Side-chain swaps in a nanobody against a DUF2812 domain-containing protein

The target was a DUF2812 domain-containing protein from Mumia.

Target sequence, possibly a single domain of the protein: MSATTRAYWFIPYRMRETQVIEEWFEAQAKQGWVAERLVWLSAIRLVLQRRDDRPTYRYAIDPRTYPDAEEDALLTSAGWEDIGPLAGKDVWRVPYEGERPDFLYAD

Starting nanobody, numbered sequentially along the chain: QLQLVESGGGLVQAGGSLRLSCTASGSTRLIGWFRQGPGKEREFVAVINVRRGRLYYVDSVKGRFTISRDNAKNTLYLQMNSLKSEDTAVYYCAATGVGGAGFPYWGKGTRVTVSS

Backbone model:
Amino acid sequence: MSATTRAYWFIPYRMRETQVIEEWFEAQAKQGWVAERLVWLSAIRLVLQRRDDRPTYRYAIDPRTYPDAEEDALLTSAGWEDIGPLAGKDVWRVPYEGERPDFLYAD
Amino acid sequence: QLQLVESGGGLVQAGGSLRLSCTASGSTRLIGWFRQGPGKEREFVAVINVRRGRLYYVDSVKGRFTISRDNAKNTLYLQMNSLKSEDTAVYYCAATGVGGAGFPYWGKGTRVTVSS
């Protein structure tokens, strides 16, 4: 039987490494291991789900100090999905084809 | 208190073009366009993150509408091409001031009517 989940302990997430973590999520998704949902403890034990369609996602860790509901609605209207927190920051993703989309709040 | 003044609305035939302007009285973090059509809820149209130049559009206007900004004039533009009757709405400029969140500042709106 094929594994349907993959877990990582003590993921290497630090604020100065946001781009590294985002790109790691994106690379895992291309290999069929997808961060579908994050919970508060995901920074300790991160669970990826098997997706045989191997989707192309952009992942973004939200740098906003004060996320706002109207601004969040803007992100969802542009196709982004909030998948939960990682070490106290919201993580967003969007599926794409072609050019990797920008995150509105990225530095 | 940030003030936003829209202009450029009017009556236009389907397939036509129109350019809206919004002049802001001060610095903004986000500035963009929302619209409210007859009997509809207000919806997002386009926004720019001023410092980074990053842009978002609602799917229904992608490829037809272009947002741009003249930093020297503190003015936001919405170029609307290939207009459809569904684009008939009051268009509002809305913004977040520096250090703020959400969209607490709104213009009075400018009406766009697209006739068939």

All structures and binding outcomes described here were computed, and none came from an experiment.

The first step made two swaps in the starting binder, R29G in the CDR1 loop and Y56H just beyond CDR2. In the prediction, this variant looked like a worse binder than the baseline, meaning the best design so far. It gave up a positive charge and exchanged a phenol ring for a smaller imidazole. Neither design could be placed reliably on the target, so contacts offered no explanation, and neither swap could be blamed alone. Both were dropped.

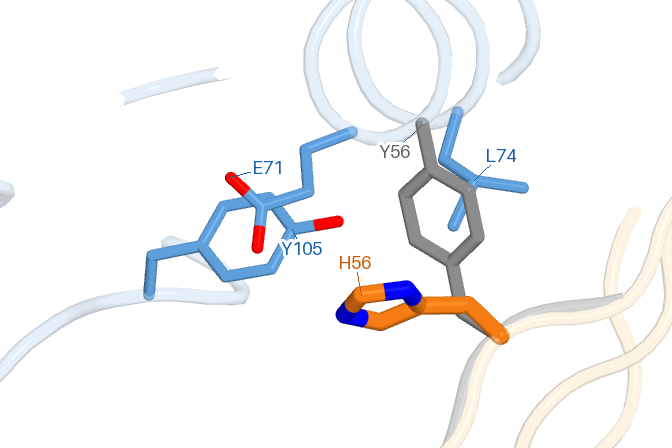
Y56H near target E71, L74 and Y105, with the old binder laid onto the new pose, the old side chain gray, the new one orange and target residues blue. The close-ups each come from a single predicted structure, whose polar contacts are dashed; only those that persist from model to model count as bonds in the text.

Following A101S in CDR3, the binder was predicted to hold the target about as tightly as the baseline. The serine rested against target D68, although the alanine had no dependable placement for comparison. An added hydroxyl seemed to be tolerated without clear benefit, and the starting design remained the baseline.

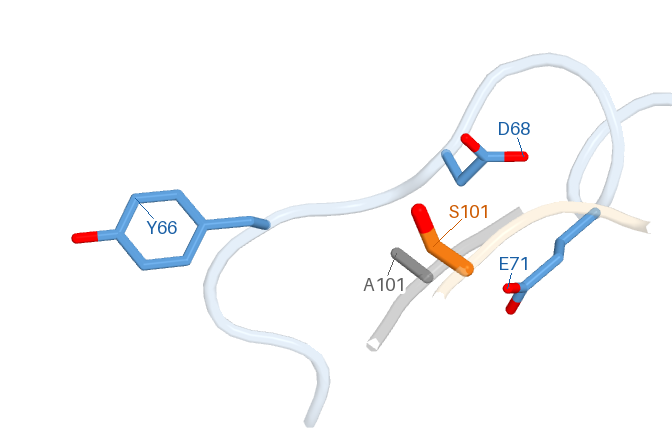
A101S beside target Y66, D68 and E71.

Applied to the baseline, R29E favored predicted binding. The nanobody now took up a well-defined position, yet its E29 made no lasting contact with the target. Reversing the charge may have acted indirectly, perhaps on the shape of CDR1, but the contacts did not reveal how. R29E was carried forward.

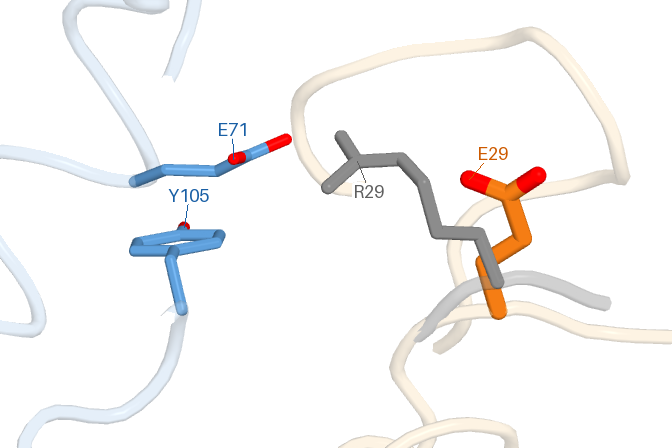
R29E with target E71 and Y105.

The next swap, N49W in CDR2, greatly worsened modelled binding. Binder N49 had lain against target L104 and formed a hydrogen bond to its backbone, whereas the tryptophan variant had no reliable binding position. A bulky indole probably could not fit where the small amide approached the target's main chain. Asparagine was retained.

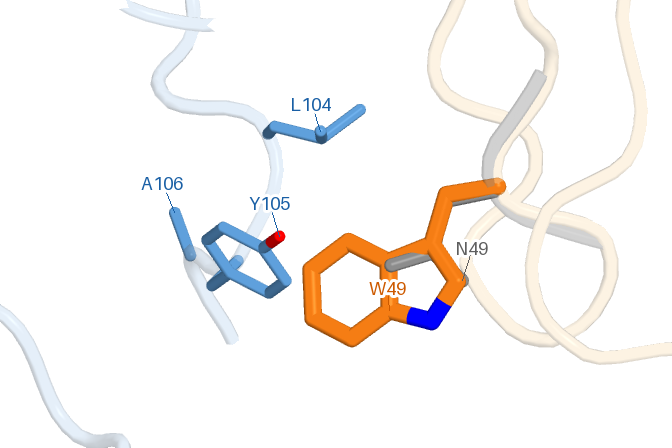
N49W overlaid on the earlier pose, with target L104, Y105 and A106.

Introduced into CDR3, F103K gave a severely compromised predicted affinity. Binder F103 had covered L74 on a target helix while its backbone formed a hydrogen bond to target E70. With lysine, the arrangement of the complex became uncertain. Lysine has the same backbone groups, so the likelier problem was a flexible, charged side chain facing the leucine. The swap was discarded.

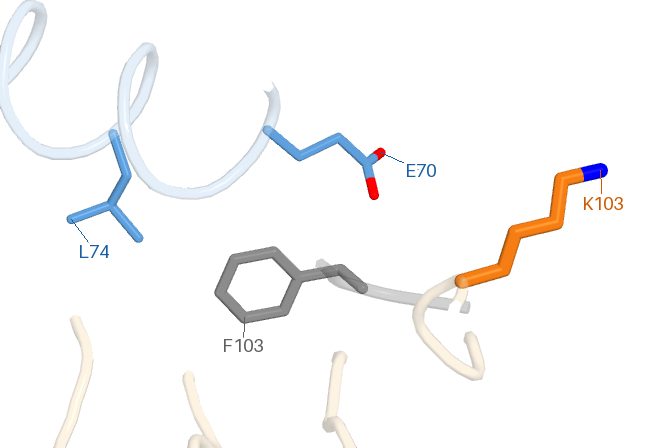
Binder F103K overlaid on the earlier pose, with target E70 and L74.

The variant combining N49D in CDR2 with P104A in CDR3 looked, by computation, like a far worse binder than the baseline. Binder N49 had engaged target L104, binder P104 had lacked a steady partner, and the variant found no convincing fit. Aspartate cannot donate a side-chain hydrogen bond as asparagine does, and removing proline can loosen a loop. Either effect might have been responsible, and neither swap was kept.

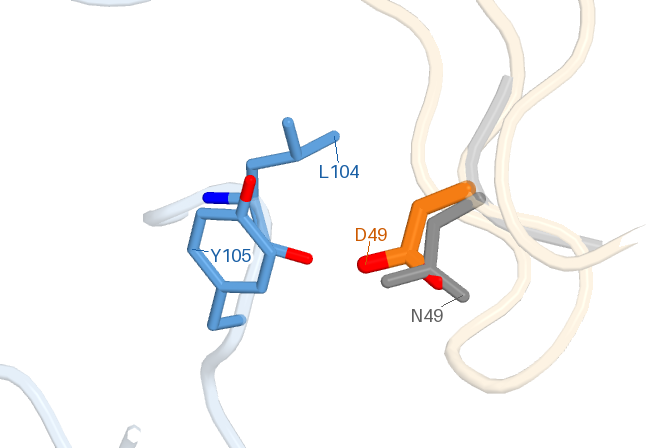
N49D overlaid on the earlier pose, with target L104 and Y105.

After R52M in CDR2, the nanobody was expected to bind much less tightly. Its R52 had leaned on target Y105 and formed a hydrogen bond to that residue's backbone. Methionine kept a long, flexible chain but lacked the charge and hydrogen-bond donors, and no clear complex emerged. Its nonpolar surface apparently did not make up for the loss, so the baseline stood.

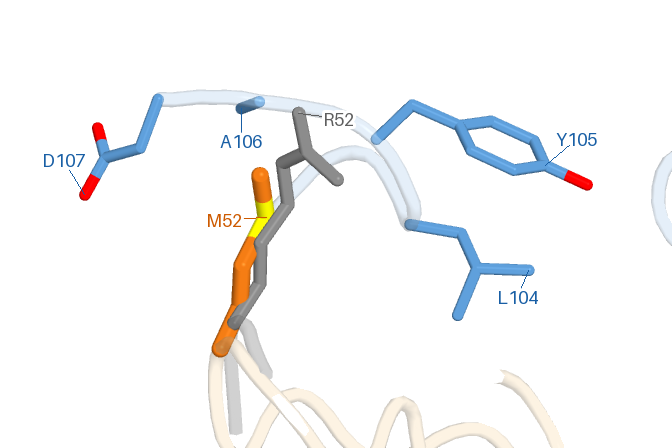
R52M overlaid on the earlier pose, with target L104, Y105, A106 and D107.

Applied to the same loop, R54Q strongly disfavored computed binding. Binder R54 had stretched across target D102 and L104, forming a salt bridge with the aspartate. The glutamine variant could not be positioned with confidence. Although still polar, glutamine is shorter and neutral, and it probably could not match the reach and bonding capacity of arginine. R54 stayed.

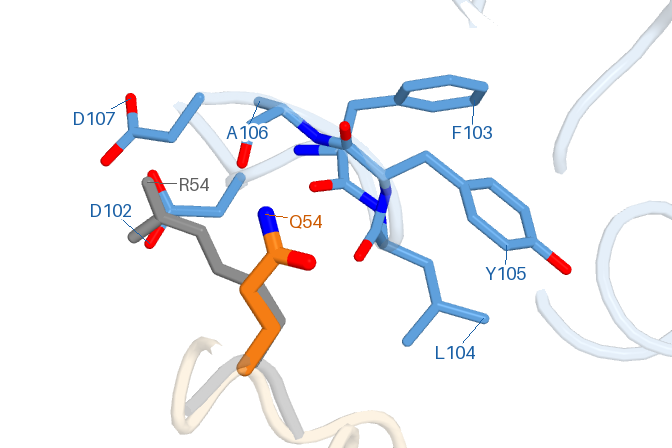
R54Q overlaid on the earlier pose, with target D102 through D107.

Next came L30R in CDR1, which sharply worsened predicted binding. Binder L30 had fitted against target E71 and L104, and with arginine the binding position was no longer defined. Although arginine might in principle have paired with the glutamate, the result suggested that a nonpolar fit against the target leucine mattered more. The swap was set aside.

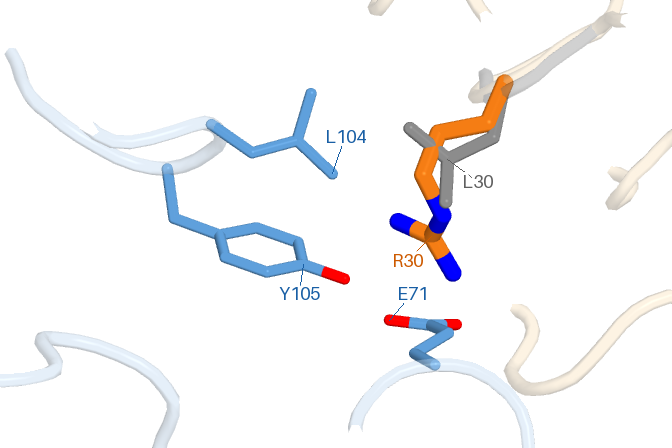
L30R overlaid on the earlier pose, with target E71, L104 and Y105.

Introduced together into the binder, Y56N and A101S gave an improved predicted affinity. Binder Y56 had touched target L75, A78, W80, F103 and L104, with hydrogen bonds to W80 and to the backbones of D102 and L104. The smaller N56 kept only the contact with target A78, while binder S101 met target D68 just as alanine had. Nearby, the backbone of binder L55 gained a hydrogen bond to target D102.

Removing the ring may have let CDR2 settle differently against the target, which would explain how a residue could shed contacts while the design improved. A101S had been about neutral alone, but in a different baseline, so the gain could be assigned only to the pair. Both swaps joined R29E in the new baseline.

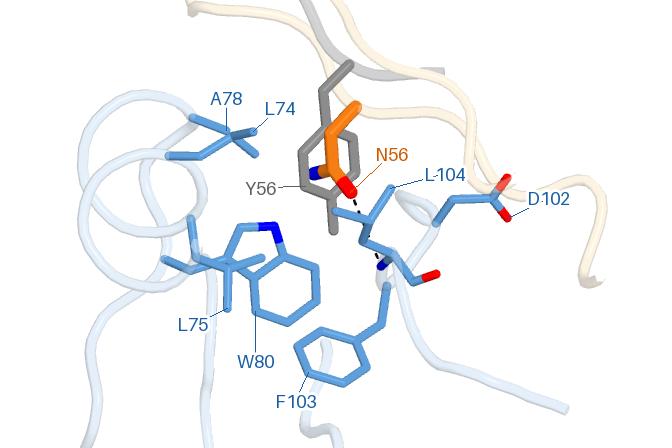
Y56N among target L74, L75, A78, W80, D102, F103 and L104.

The L30V variant looked like a far worse binder than this baseline in the model. Leucine had sat against target E71 and L104, but valine only grazed target L104 and Y105. Binder R52 also lost its packing and hydrogen bond with target Y105, touching D107 instead, and the bond from binder L55 to target D102 disappeared. Taken with L30R, this suggested that position 30 needed the length of leucine as well as its nonpolar character. Leucine was kept.

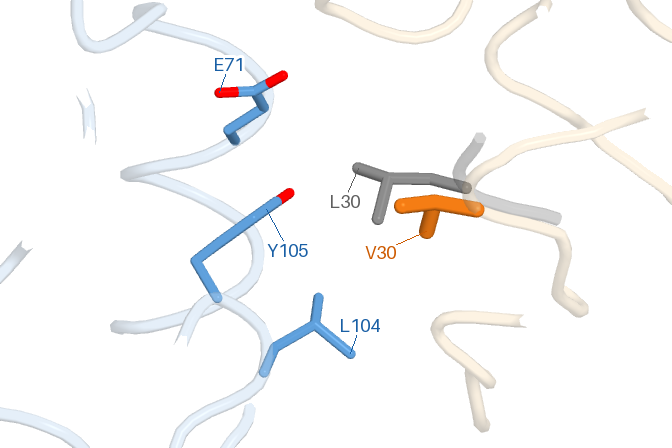
L30V beside target E71, L104 and Y105.

Following F103R, the binder was predicted to hold the target far less tightly. The phenylalanine had again supplied a contact with target L74 and a backbone hydrogen bond to target E70, while arginine left the complex unresolved. Two positively charged replacements had now fared alike despite the acidic residues on this helix, pointing to the ring's contact with leucine as the important feature. The baseline was unchanged.

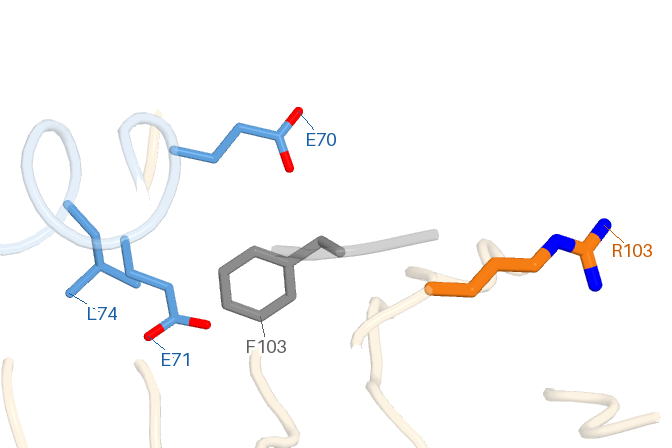
Binder F103R overlaid on the earlier pose, with target E70, E71 and L74.

Applied to the baseline, R52I favored modelled binding. Binder R52 had contacted target Y105, bonded to its backbone and formed a salt bridge with target D107. Isoleucine gave up the polar interactions and nestled against target Y105 and A106. Binder L30 now reached target Y105 too, and binder R51 gained a hydrogen bond to the backbone of target A106.

There were apparent costs, since binder R54 lost its salt bridge with target D102 and its bonds to the backbones of target A106 and D107, and lay near the like charge of target R58. Methionine had fared badly at position 52, albeit in an earlier baseline, so hydrophobicity alone was an unlikely explanation. The compact, branched shape of isoleucine may have suited this surface. R52I was carried forward.

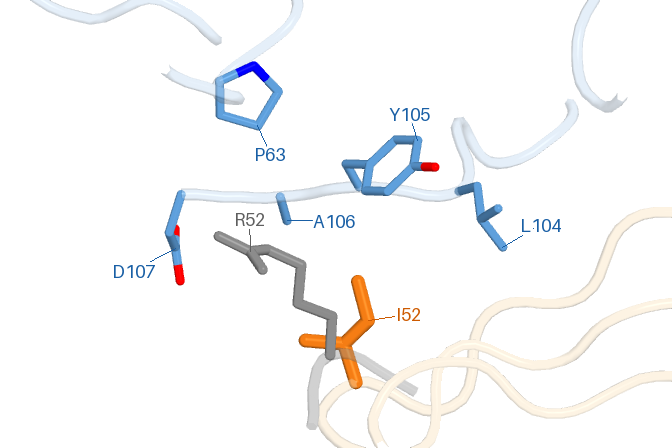
R52I with target P63, L104, Y105, A106 and D107.

The next step paired N56F with S101Y, which greatly worsened computed binding. In the current baseline, binder N56 touched target A78 and formed hydrogen bonds to target W80 and the backbone of target D102, while binder S101 lay against target D68. The doubly aromatic variant had no trustworthy placement. Lost hydrogen bonds at one site or crowding at the other could have accounted for this, and both swaps were dropped.

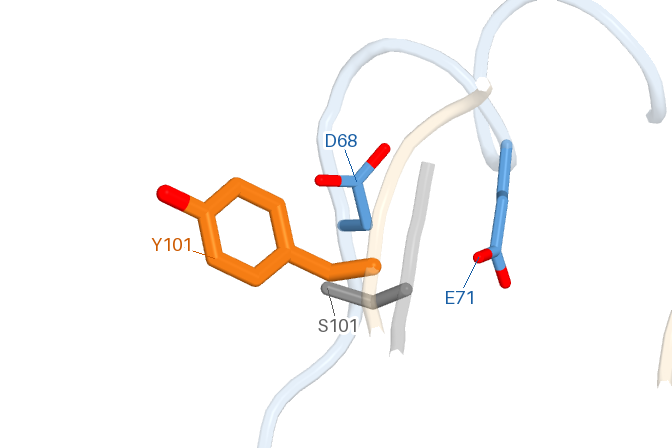
S101Y overlaid on the earlier pose, with target D68 and E71.

Introduced into the binder, I52Y gave a compromised predicted affinity. Tyrosine kept the contacts with target Y105 and A106 and extended to D107. Binder R54 recovered its salt bridge and its bonds to the backbones of target A106 and A106's neighbor D107, and was no longer close to target R58. However, binder L30 lost target Y105, and binder R51 lost its bond to target A106. The arrangement around isoleucine seemed to be worth more than the restored polar contacts, and I52 remained.

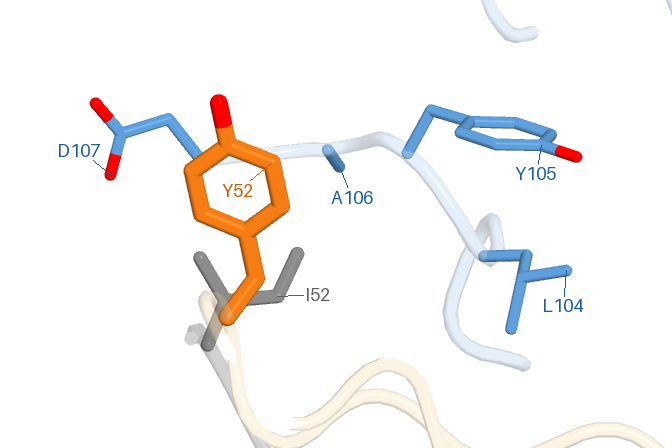
I52Y with target L104, Y105, A106 and D107.

The variant carrying R54L in CDR2 and G102P in CDR3 looked like a much worse binder than the baseline in the prediction. Binder R54 had lain along target D102 and L104 and bonded to the backbones of target F103 and Y105, while the backbone of binder G102 had bonded to target E71. No dependable complex was found after the swaps. Leucine has no side-chain donors, and proline both removes the backbone NH and restricts the loop, so either could have done the damage. Neither was kept.

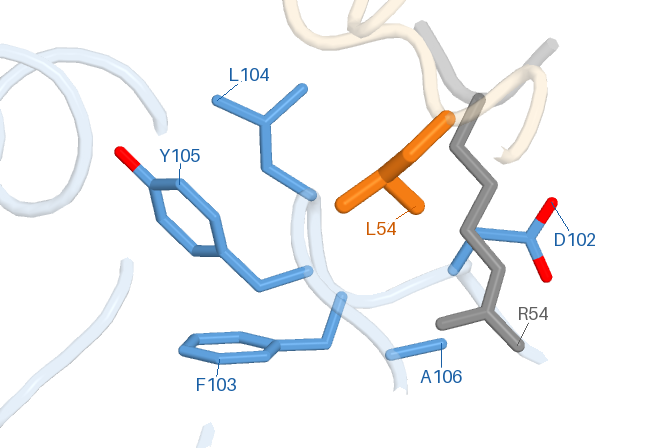
R54L overlaid on the earlier pose, with target D102 through A106.

After F103L, the nanobody was expected to bind far less tightly. Its F103 had rested on target E70 and L74, with a backbone hydrogen bond to E70, whereas the leucine variant could not be placed securely. Because leucine is nonpolar, charge alone could not explain all the losses at this position. The broad, flat aromatic ring was probably what the helix surface favored, and it was retained.

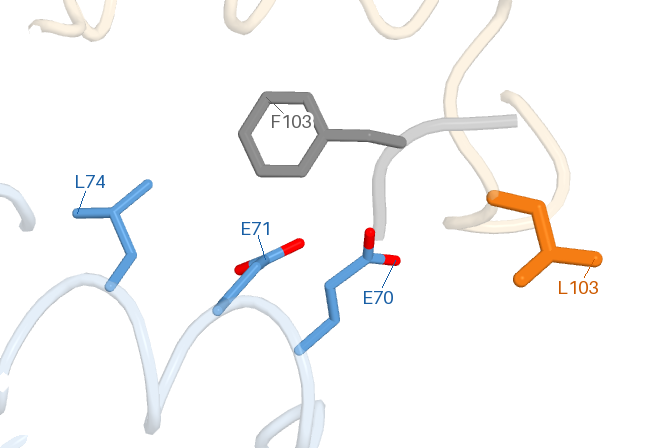
Binder F103L overlaid on the earlier pose, with target E70, E71 and L74.

Applied alone to the baseline, S101F strongly disfavored predicted binding. Serine had sat against target D68, and phenylalanine left the binder without a settled position. Alanine and serine had both been accommodated here, so a large ring beside the aspartate probably crowded the loop. This also made S101Y a plausible contributor to the earlier paired loss. Serine stayed.

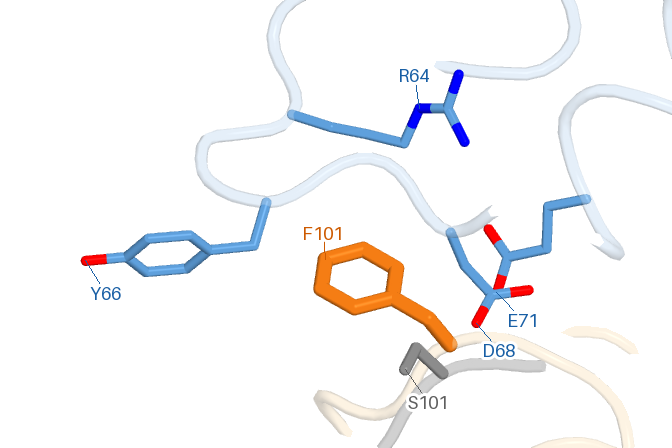
S101F overlaid on the earlier pose, with target R64, Y66, D68 and E71.

Then came R54S, which greatly worsened modelled binding. Arginine had spanned target D102 and L104 and bonded to the backbones of target F103 and Y105, but the serine variant yielded no reliable complex. This baseline already lacked the salt bridge to target D102. Together with R54Q, the result therefore suggested that the length and hydrogen-bond donors of arginine mattered beyond that one charge pair. The swap was discarded.

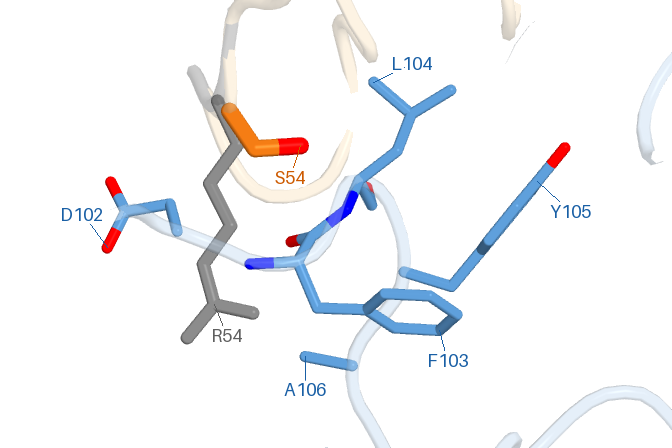
R54S overlaid on the earlier pose, with target D102 through A106.

The best design overall carried R29E, R52I, Y56N and A101S. It was predicted to bind far better than the starting nanobody, and its interface was modelled with confidence.

Final sequence: QLQLVESGGGLVQAGGSLRLSCTASGSTELIGWFRQGPGKEREFVAVINVRIGRLNYVDSVKGRFTISRDNAKNTLYLQMNSLKSEDTAVYYCAATGVGGSGFPYWGKGTRVTVSS

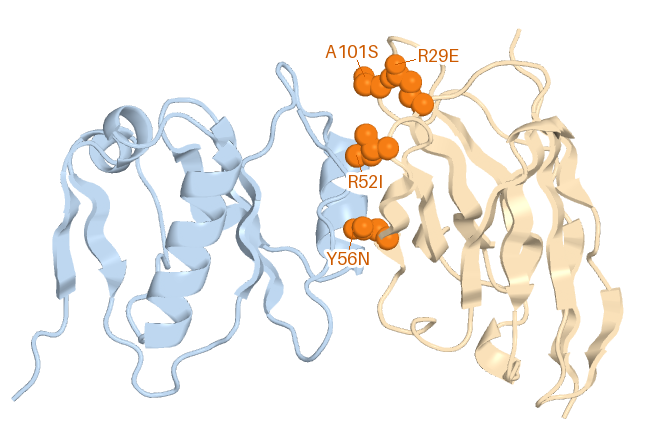
The whole final complex, with the target pale blue, the binder pale orange and the side chains that differ from the start as orange spheres.

The predictions favored a binder that engaged two parts of this target. Along the target loop from D102 to A106, they favored leucine at binder position 30, a small amide at 49, a compact, branched isoleucine at 52 and a long, hydrogen-donating arginine at 54. Binder L30, V47, N49 and R54 gathered around target L104, while binder N49, R51, R54 and N56 bonded to the loop's backbone. Asparagine at 56, which also bonded to target W80, was supported only in combination with serine at 101. Glutamate at binder position 29 helped without a steady contact.

Along the target helix from E70 to A78, the predictions favored phenylalanine at binder position 103 against target L74, preceded by a small residue at 101 beside target D68. The backbones of binder G102 and F103 bonded to target E71 and E70, respectively. Binder F44, V47, V58 and K62 also met this helix but were never varied. The changes to avoid in the binder, on these predictions, were large rings at 49 or 101, valine or arginine at 30, methionine or tyrosine at 52, shorter side chains at 54 and loss of the aromatic ring at 103.